The target was a polyketide cyclase from Clostridia.

Target sequence: MTPKQYFRQMHSLLISLDFVEDFQIREVSATEDFGYQRLRLNLVGGNMVEMFEYVVREHGRLSTLNYSFHLQAADGTLIKRWDNAPHYPWLKNFPHHLHDGMRNQVLPSVAMTGRKFLKELKRIHGR

Starting nanobody, numbered sequentially along the chain: EVQLVESGGGLVQPGGSLRLSCAASGRIDDNYLLAWFRQAPGQEREFVAGILLSFDITLYADSVRGRFTNSRDNSKNTLYLQMNSLRAEDTAVYYCAALYSGPGYIKVKEGNAEYWGQGTLVTVSS

The two are predicted to dock like this:
Amino acid sequence: MTPKQYFRQMHSLLISLDFVEDFQIREVSATEDFGYQRLRLNLVGGNMVEMFEYVVREHGRLSTLNYSFHLQAADGTLIKRWDNAPHYPWLKNFPHHLHDGMRNQVLPSVAMTGRKFLKELKRIHGR
Amino acid sequence: EVQLVESGGGLVQPGGSLRLSCAASGRIDDNYLLAWFRQAPGQEREFVAGILLSFDITLYADSVRGRFTNSRDNSKNTLYLQMNSLRAEDTAVYYCAALYSGPGYIKVKEGNAEYWGQGTLVTVSS
């Protein structure tokens, strides 16, 4: 799967998700071997999402190198953000972490991808 | 003002192929998403495939991805839908639509379409 194919599959998935009202492609760039995109999602109910993902393809395998997946309330209050900026070297699974806006905490996280994040969004909003 | 005219519908057996065409007249700029919708009897119109003009990005509903290919010929102002591996559930009236969405916006609900074609019937039956 190429970076472009990955991004197009994600766009199709977003169209199918009933809790996603609409989305905007803010940035997208892809070669055969790497690419990035920045999306803004408007969710039913008023929550908003910003997704950034930088992916690389090596030996036919696609992986996510850098990401920021941000969920906020309509008033701009952070709900959750997963990212891998290397700011918290003492946390388990460094550099991956989760900002929990409700508890004002930074927690360990597994490595995230755009697909994993959308599964989490569905768990939170699709019940 | 934009006018959209579909053609290419017909009767085909399961597993078969058809190519739909949508001839557009009038000015369509990069603020539009050009799309195919379909409506089966007793159902609402549903998004099938589209082209987001601002980024030249092709979009597909999950039910058709890998089987249908959406494309555009700017020299003829024509949108195409190549439909392969057709199934009985693909039976519907297919509509061409233009949705005003602004740069990069994807909002593909039926109510967001500004212009519609008259439709072309596709029947998949043995």

All structures and binding effects here were computational predictions, not experimental measurements.

## Variant 1: positions 55 and 57

In the binder's CDR2, Phe55 was changed to Leu and Ile57 to Gly. Phe55 had rested against the target's strand residues Ile25 and Val28, and Ile57 against its helix at Arg8.

Predictions placed the pair far below the starting design, which remained the parent. No reliable binding mode emerged. Losing the Ile57 side chain may have removed support and loosened the loop, though neither substitution was tested alone.

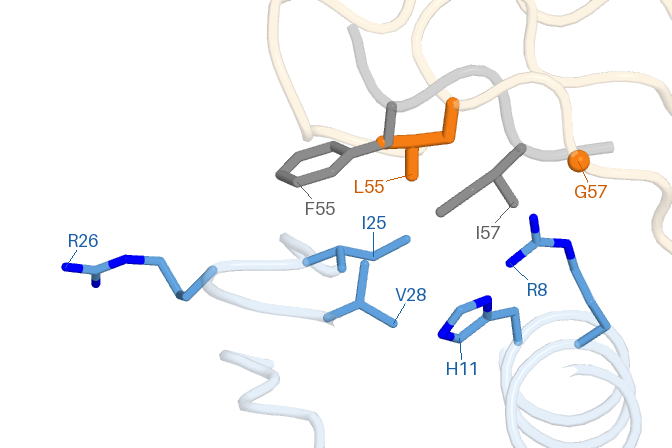
Phe55 to Leu and Ile57 to Gly near target Arg8, Ile25 and Val28, with old side chains gray, new ones orange and target residues blue. Throughout, dashed lines are the polar contacts of just the one model drawn; the description keeps to bonds found in a majority of the models.

## Variant 2: position 106

The substitution Ile106 to Val shortened a CDR3 residue that touched the target's Ile15, Phe23 and Ile25 and shared a backbone hydrogen bond with Phe23.

The variant was flagged as probably tighter and became the parent. Valine kept the hydrogen bond and the Ile15 and Phe23 contacts, but lost Ile25. The contacts alone did not explain the gain; perhaps the smaller side chain fitted more easily between helix and strand.

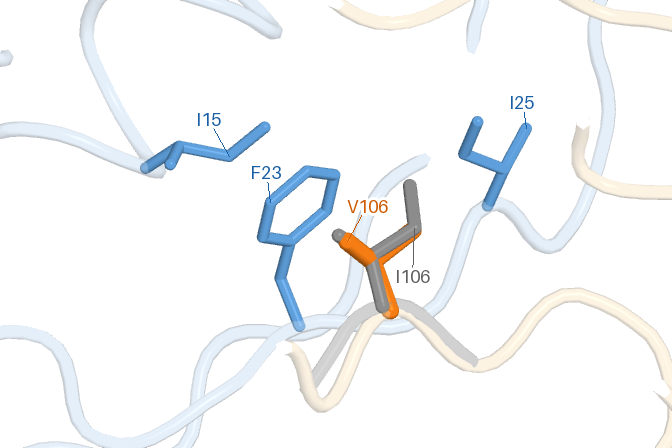
Ile106 to Val beside target Ile15, Phe23 and Ile25.

## Variant 3: positions 58 and 104

Thr58 to Trp in CDR2 accompanied Gly104 to Gln in CDR3. Thr58 had only grazed the target's Arg8, while Gly104 had hydrogen-bonded, backbone to backbone, with its Ile25.

The predicted consequence was greatly weakened binding. Trp58 still only grazed Arg8. Gln104 kept the backbone bond and added a hydrogen bond to target Gln24, but binder Pro103 lost its own bond to Gln24, and binder Phe55 left target Val28. The added bulk may have displaced neighboring residues.

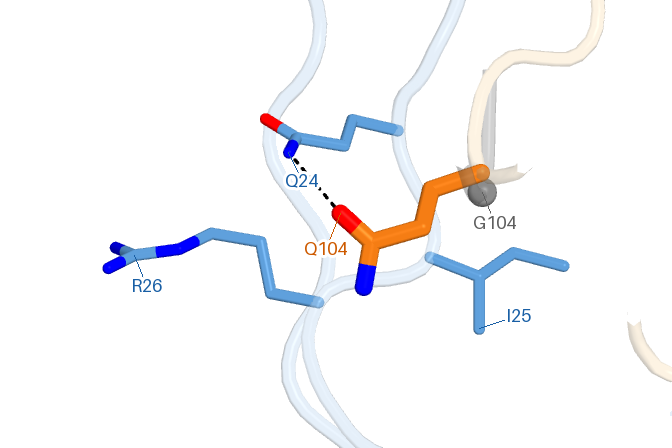
Gly104 to Gln beside target Gln24, Ile25 and Arg26.

## Variant 4: positions 105, 107 and 108

CDR3 received Tyr105 to Leu, Lys107 to Arg and Val108 to Thr. The old residues had touched the target's Gln24, Asp22 and Ile15, respectively.

The computed ranking put this variant above the parent, and all three substitutions were carried forward. Leu105 reached both Asp22 and Gln24, Arg107 and Thr108 kept their predecessors' partners, and binder Asp62 newly met target Ser12. Leucine may have lain better along the strand while arginine preserved a positive charge beside Asp22, but no single substitution could be credited.

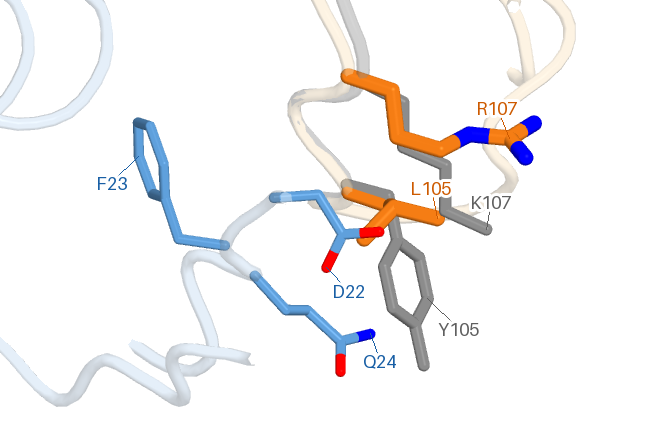
Tyr105 to Leu and Lys107 to Arg along target Asp22, Phe23 and Gln24.

## Variant 5: positions 104, 106 and 108

Gly104 to Asp was combined with two reversions, Val106 to Ile and Thr108 to Val. Gly104 and Val106 had paired with the target's backbone at Ile25 and Phe23; Val106 and Thr108 had both touched its Ile15.

The combination was flagged as probably far looser than the parent, and it could not be placed on the target with confidence. Both restored residues had been accommodated in the starting design, so suspicion fell on Asp104, which may have strained the loop or been repelled by the strand's acidic residues.

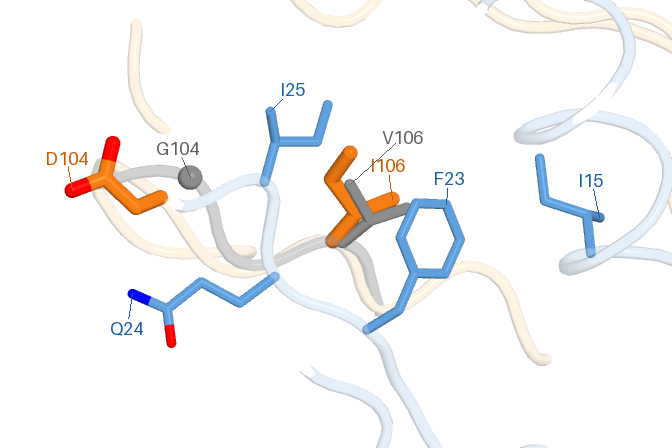
Val106 to Ile and Gly104 to Asp near target Ile15, Phe23, Gln24 and Ile25.

## Variant 6: position 107

Arg107 to Ile replaced the CDR3 side chain lying against the target's Asp22.

The expected consequence was much weaker binding, with no dependable model of the complex. A branched hydrocarbon probably made a poor neighbor for the carboxylate, which lysine and arginine had both complemented.

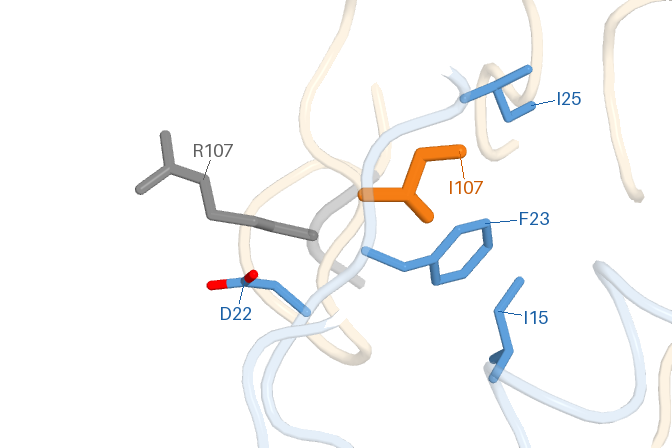
Arg107 to Ile, with target Ile15, Asp22, Phe23 and Ile25.

## Variant 7: positions 52, 104 and 109

This variant carried Leu52 to Tyr in CDR2, with Gly104 to Trp and Lys109 to Ile in CDR3. Leu52 had brushed the target's Ile25, Gly104 had bonded to that residue's backbone, and Lys109 had lightly touched its Ile15, Val20 and Glu21.

Modelling placed it far below the parent and found no convincing arrangement. Two large rings near Ile25 may have crowded the strand, and a positive charge near Glu21 was also gone.

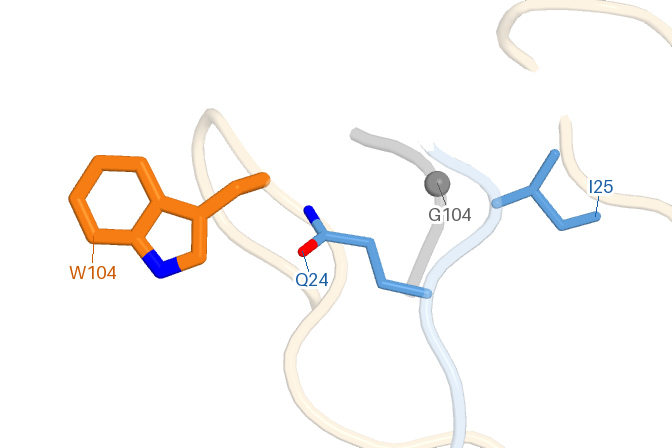
Gly104 to Trp, overlaid on the parent's pose, beside target Gln24 and Ile25.

## Variant 8: position 107

Arg107 to Gly removed the binder side chain that met the target's Asp22.

It was flagged as probably far looser than the parent. Glycine kept only faint contact with Asp22. Since both a hydrophobic side chain and none at all had fared badly, this position appeared to need length, positive charge or both.

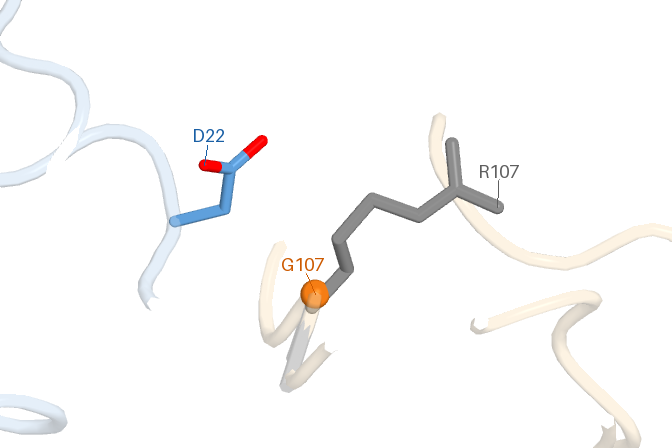
Arg107 to Gly opposite target Asp22.

## Variant 9: positions 59 and 109

Leu59 to Met in CDR2 was paired with Lys109 to Gly. In the parent, Leu59 had leaned on the target's His11, and Lys109 had skimmed its Ile15, Val20 and Glu21.

The modelled consequence was weakened binding. Met59 reached His11, Ile15 and Phe23, and binder Ile57 gained His11, but Gly109 made no lasting contact. The binder's Asp62, Arg65 and Leu105 also lost the target's Ser12, Gln9 and Gln24, respectively. The extra local packing apparently did not offset losses elsewhere.

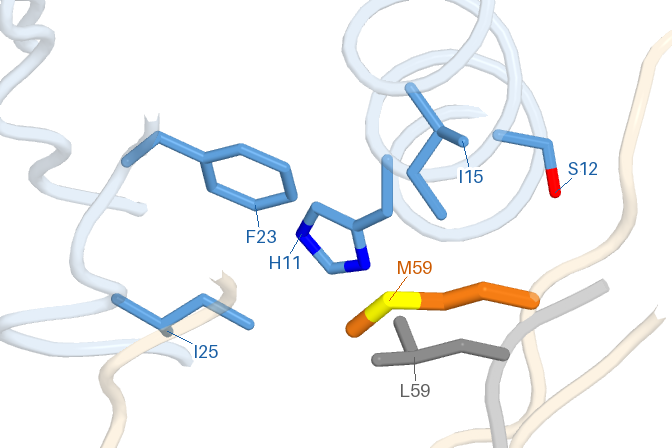
Leu59 to Met among target His11, Ser12, Ile15, Phe23 and Ile25.

## Variant 10: positions 55 and 111

Phe55 to Leu returned, now with Gly111 to Lys in CDR3. Phe55 had covered the target's Ile25 and Val28, whereas Gly111 had had no consistent partner.

Predictions ranked this variant above the parent, which it replaced. Leu55 retained only Ile25, and Lys111 formed a salt bridge with target Glu21. That charge pair plausibly drove the gain, although it was not isolated. Leucine was evidently tolerated at 55, making Gly57 the likelier problem in the first variant.

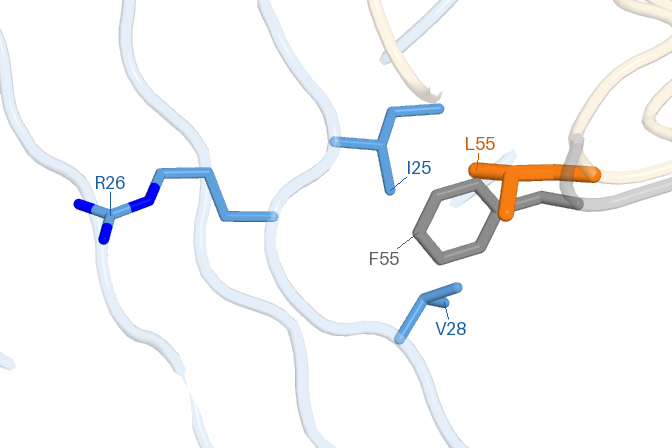
Phe55 to Leu beside target Ile25, Arg26 and Val28.

## Variant 11: positions 59, 105 and 109

The substitutions were Leu59 to Ile, Leu105 to Lys and Lys109 to Asn. In the new parent, Leu59 had touched the target's His11 and Ile15, Leu105 had spanned its Asp22 and Gln24, and Lys109 had hydrogen-bonded to its Val20 backbone.

The trio was flagged as probably much looser. Ile59 kept both partners, but Lys105 held only Asp22, and Asn109, perhaps too short, had no stable contact. Binder Val106 lost target Ile15 and Ile25, both of which it touched in this parent, suggesting that CDR3 had shifted.

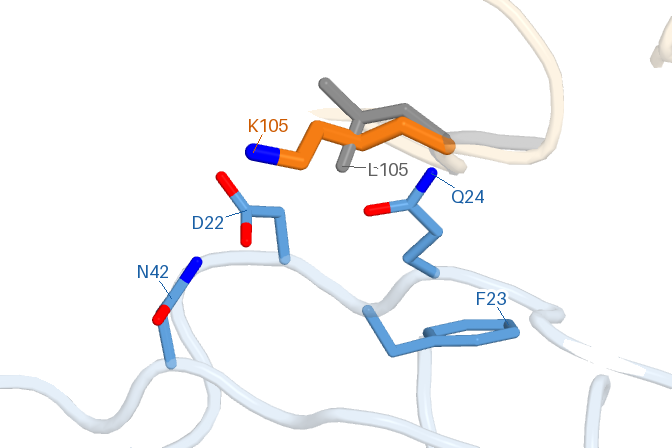
Leu105 to Lys near target Asp22, Phe23, Gln24 and Asn42.

## Variant 12: positions 104 and 109

Gly104 to Tyr was combined with Lys109 to Asn. The old residues had hydrogen-bonded to the target's backbone at Ile25 and Val20, respectively.

The computed consequence was weaker binding than the parent's. Tyr104 preserved the Ile25 bond, but binder Pro103 lost its bond to target Gln24, and Asn109 again found no partner. Forfeiting hydrogen bonds at both ends of the strand probably contributed.

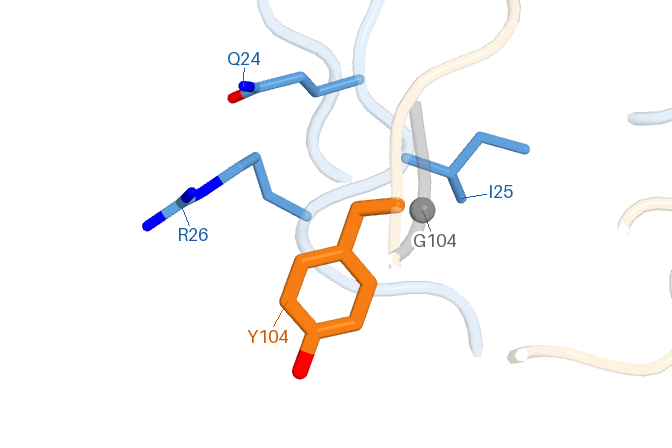
Gly104 to Tyr beside target Gln24, Ile25 and Arg26.

## Variant 13: positions 57 and 59

CDR2 received Ile57 to Val and Leu59 to Ile. Both old residues had lain on the target's helix, Ile57 at Arg8 and Leu59 at His11 and Ile15.

Modelling put the pair below the parent. Val57 left Arg8 and only brushed His11 and Ile25, suggesting insufficient reach. Ile59 kept its contacts, but binder Val106 lost target Ile15, as in the other Ile59 variant, so the altered branching may have disturbed their shared packing.

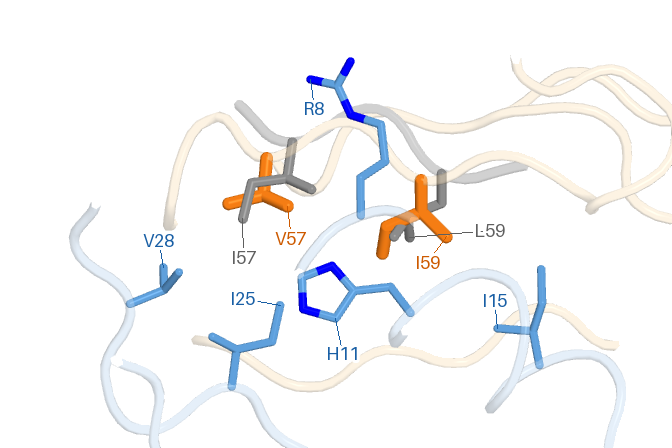
Leu59 to Ile and Ile57 to Val near target Arg8, His11, Ile15, Ile25 and Val28.

## Variant 14: positions 52, 106 and 108

Leu52 to Phe came with Val106 to Thr and Thr108 to Ser. Leu52 had grazed the target's Ile25, Val106 had nestled among its Ile15, Phe23 and Ile25 while bonding to the Phe23 backbone, and Thr108 had touched its Ile15.

This variant was flagged as probably far looser than the parent and gave no trustworthy complex. Thr106 would have put a hydroxyl into a hydrophobic cluster, Ser108 lacked a methyl for packing, and Phe52 added bulk; any of these could have been responsible.

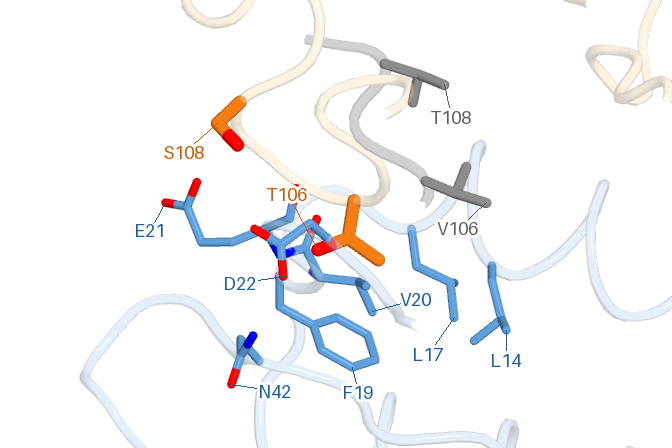
Val106 to Thr and Thr108 to Ser, overlaid on the parent's pose, with target Leu14, Leu17, Val20, Glu21 and Asp22.

## Variant 15: positions 104 and 105

Gly104 to Ala was paired with Leu105 to Val. Gly104 had bonded to the target's Ile25 backbone, and Leu105 had lain across its Asp22 and Gln24.

The predicted consequence was roughly preserved binding, and the parent was retained. Both new residues kept those interactions, although binder Pro103 lost target Gln24 and binder Val106 lost target Ile25. Those losses were apparently affordable, and alanine's small methyl seemed to be tolerated.

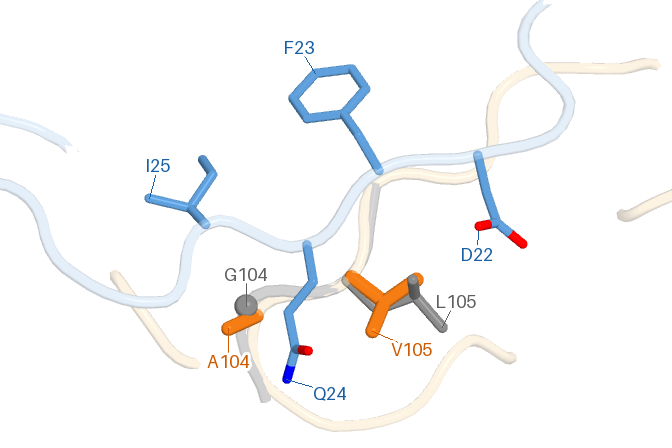
Leu105 to Val and Gly104 to Ala along target Asp22, Phe23, Gln24 and Ile25.

## The resulting design

Variant 10 was the best overall, with a confidently modelled interface and a predicted ranking far above the start. It carried Phe55 to Leu, Tyr105 to Leu, Ile106 to Val, Lys107 to Arg, Val108 to Thr and Gly111 to Lys.

Final sequence: EVQLVESGGGLVQPGGSLRLSCAASGRIDDNYLLAWFRQAPGQEREFVAGILLSLDITLYADSVRGRFTNSRDNSKNTLYLQMNSLRAEDTAVYYCAALYSGPGLVRTKEKNAEYWGQGTLVTVSS

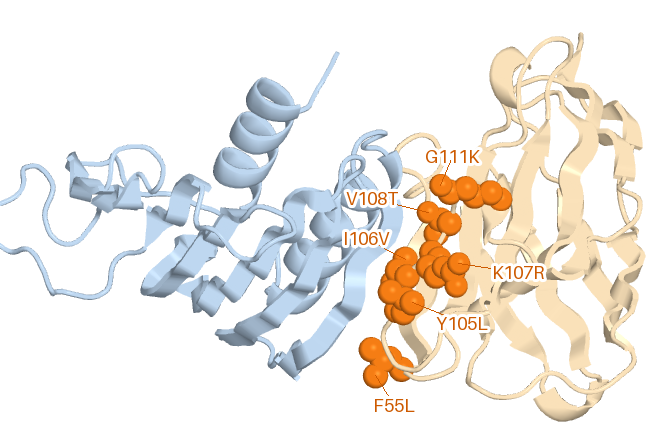
The whole final complex, with the target pale blue, the binder pale orange and side chains that differ from the start as orange spheres.

## What the predictions favored

The predictions favored a CDR3 paired along the target's strand, with binder positions 104 and 106 bonded to the backbone of Ile25 and Phe23. Position 104 suited glycine or possibly alanine, 105 an aliphatic residue, and 106 a compact hydrophobic valine. Long, positive side chains were preferred toward the strand's acidic end: binder Arg107 at Asp22, Lys109 at the Val20 backbone and Lys111 at Glu21.

On the target's helix, binder Phe47, Leu59 and Thr108 joined Val106 around Ile15, while Ile57 covered Arg8 and framework residues Tyr60 and Arg65 met Ser12 and Gln9. Leucine at binder position 55 sufficed for target Ile25.

The clearest thing to avoid was stripping position 107 of its long, basic side chain. Also disfavored, though only tested in combinations, were bulky or acidic residues at 104, aromatics at 52, a polar residue at 106, shortening Ile57, and replacing Leu59 or Lys109.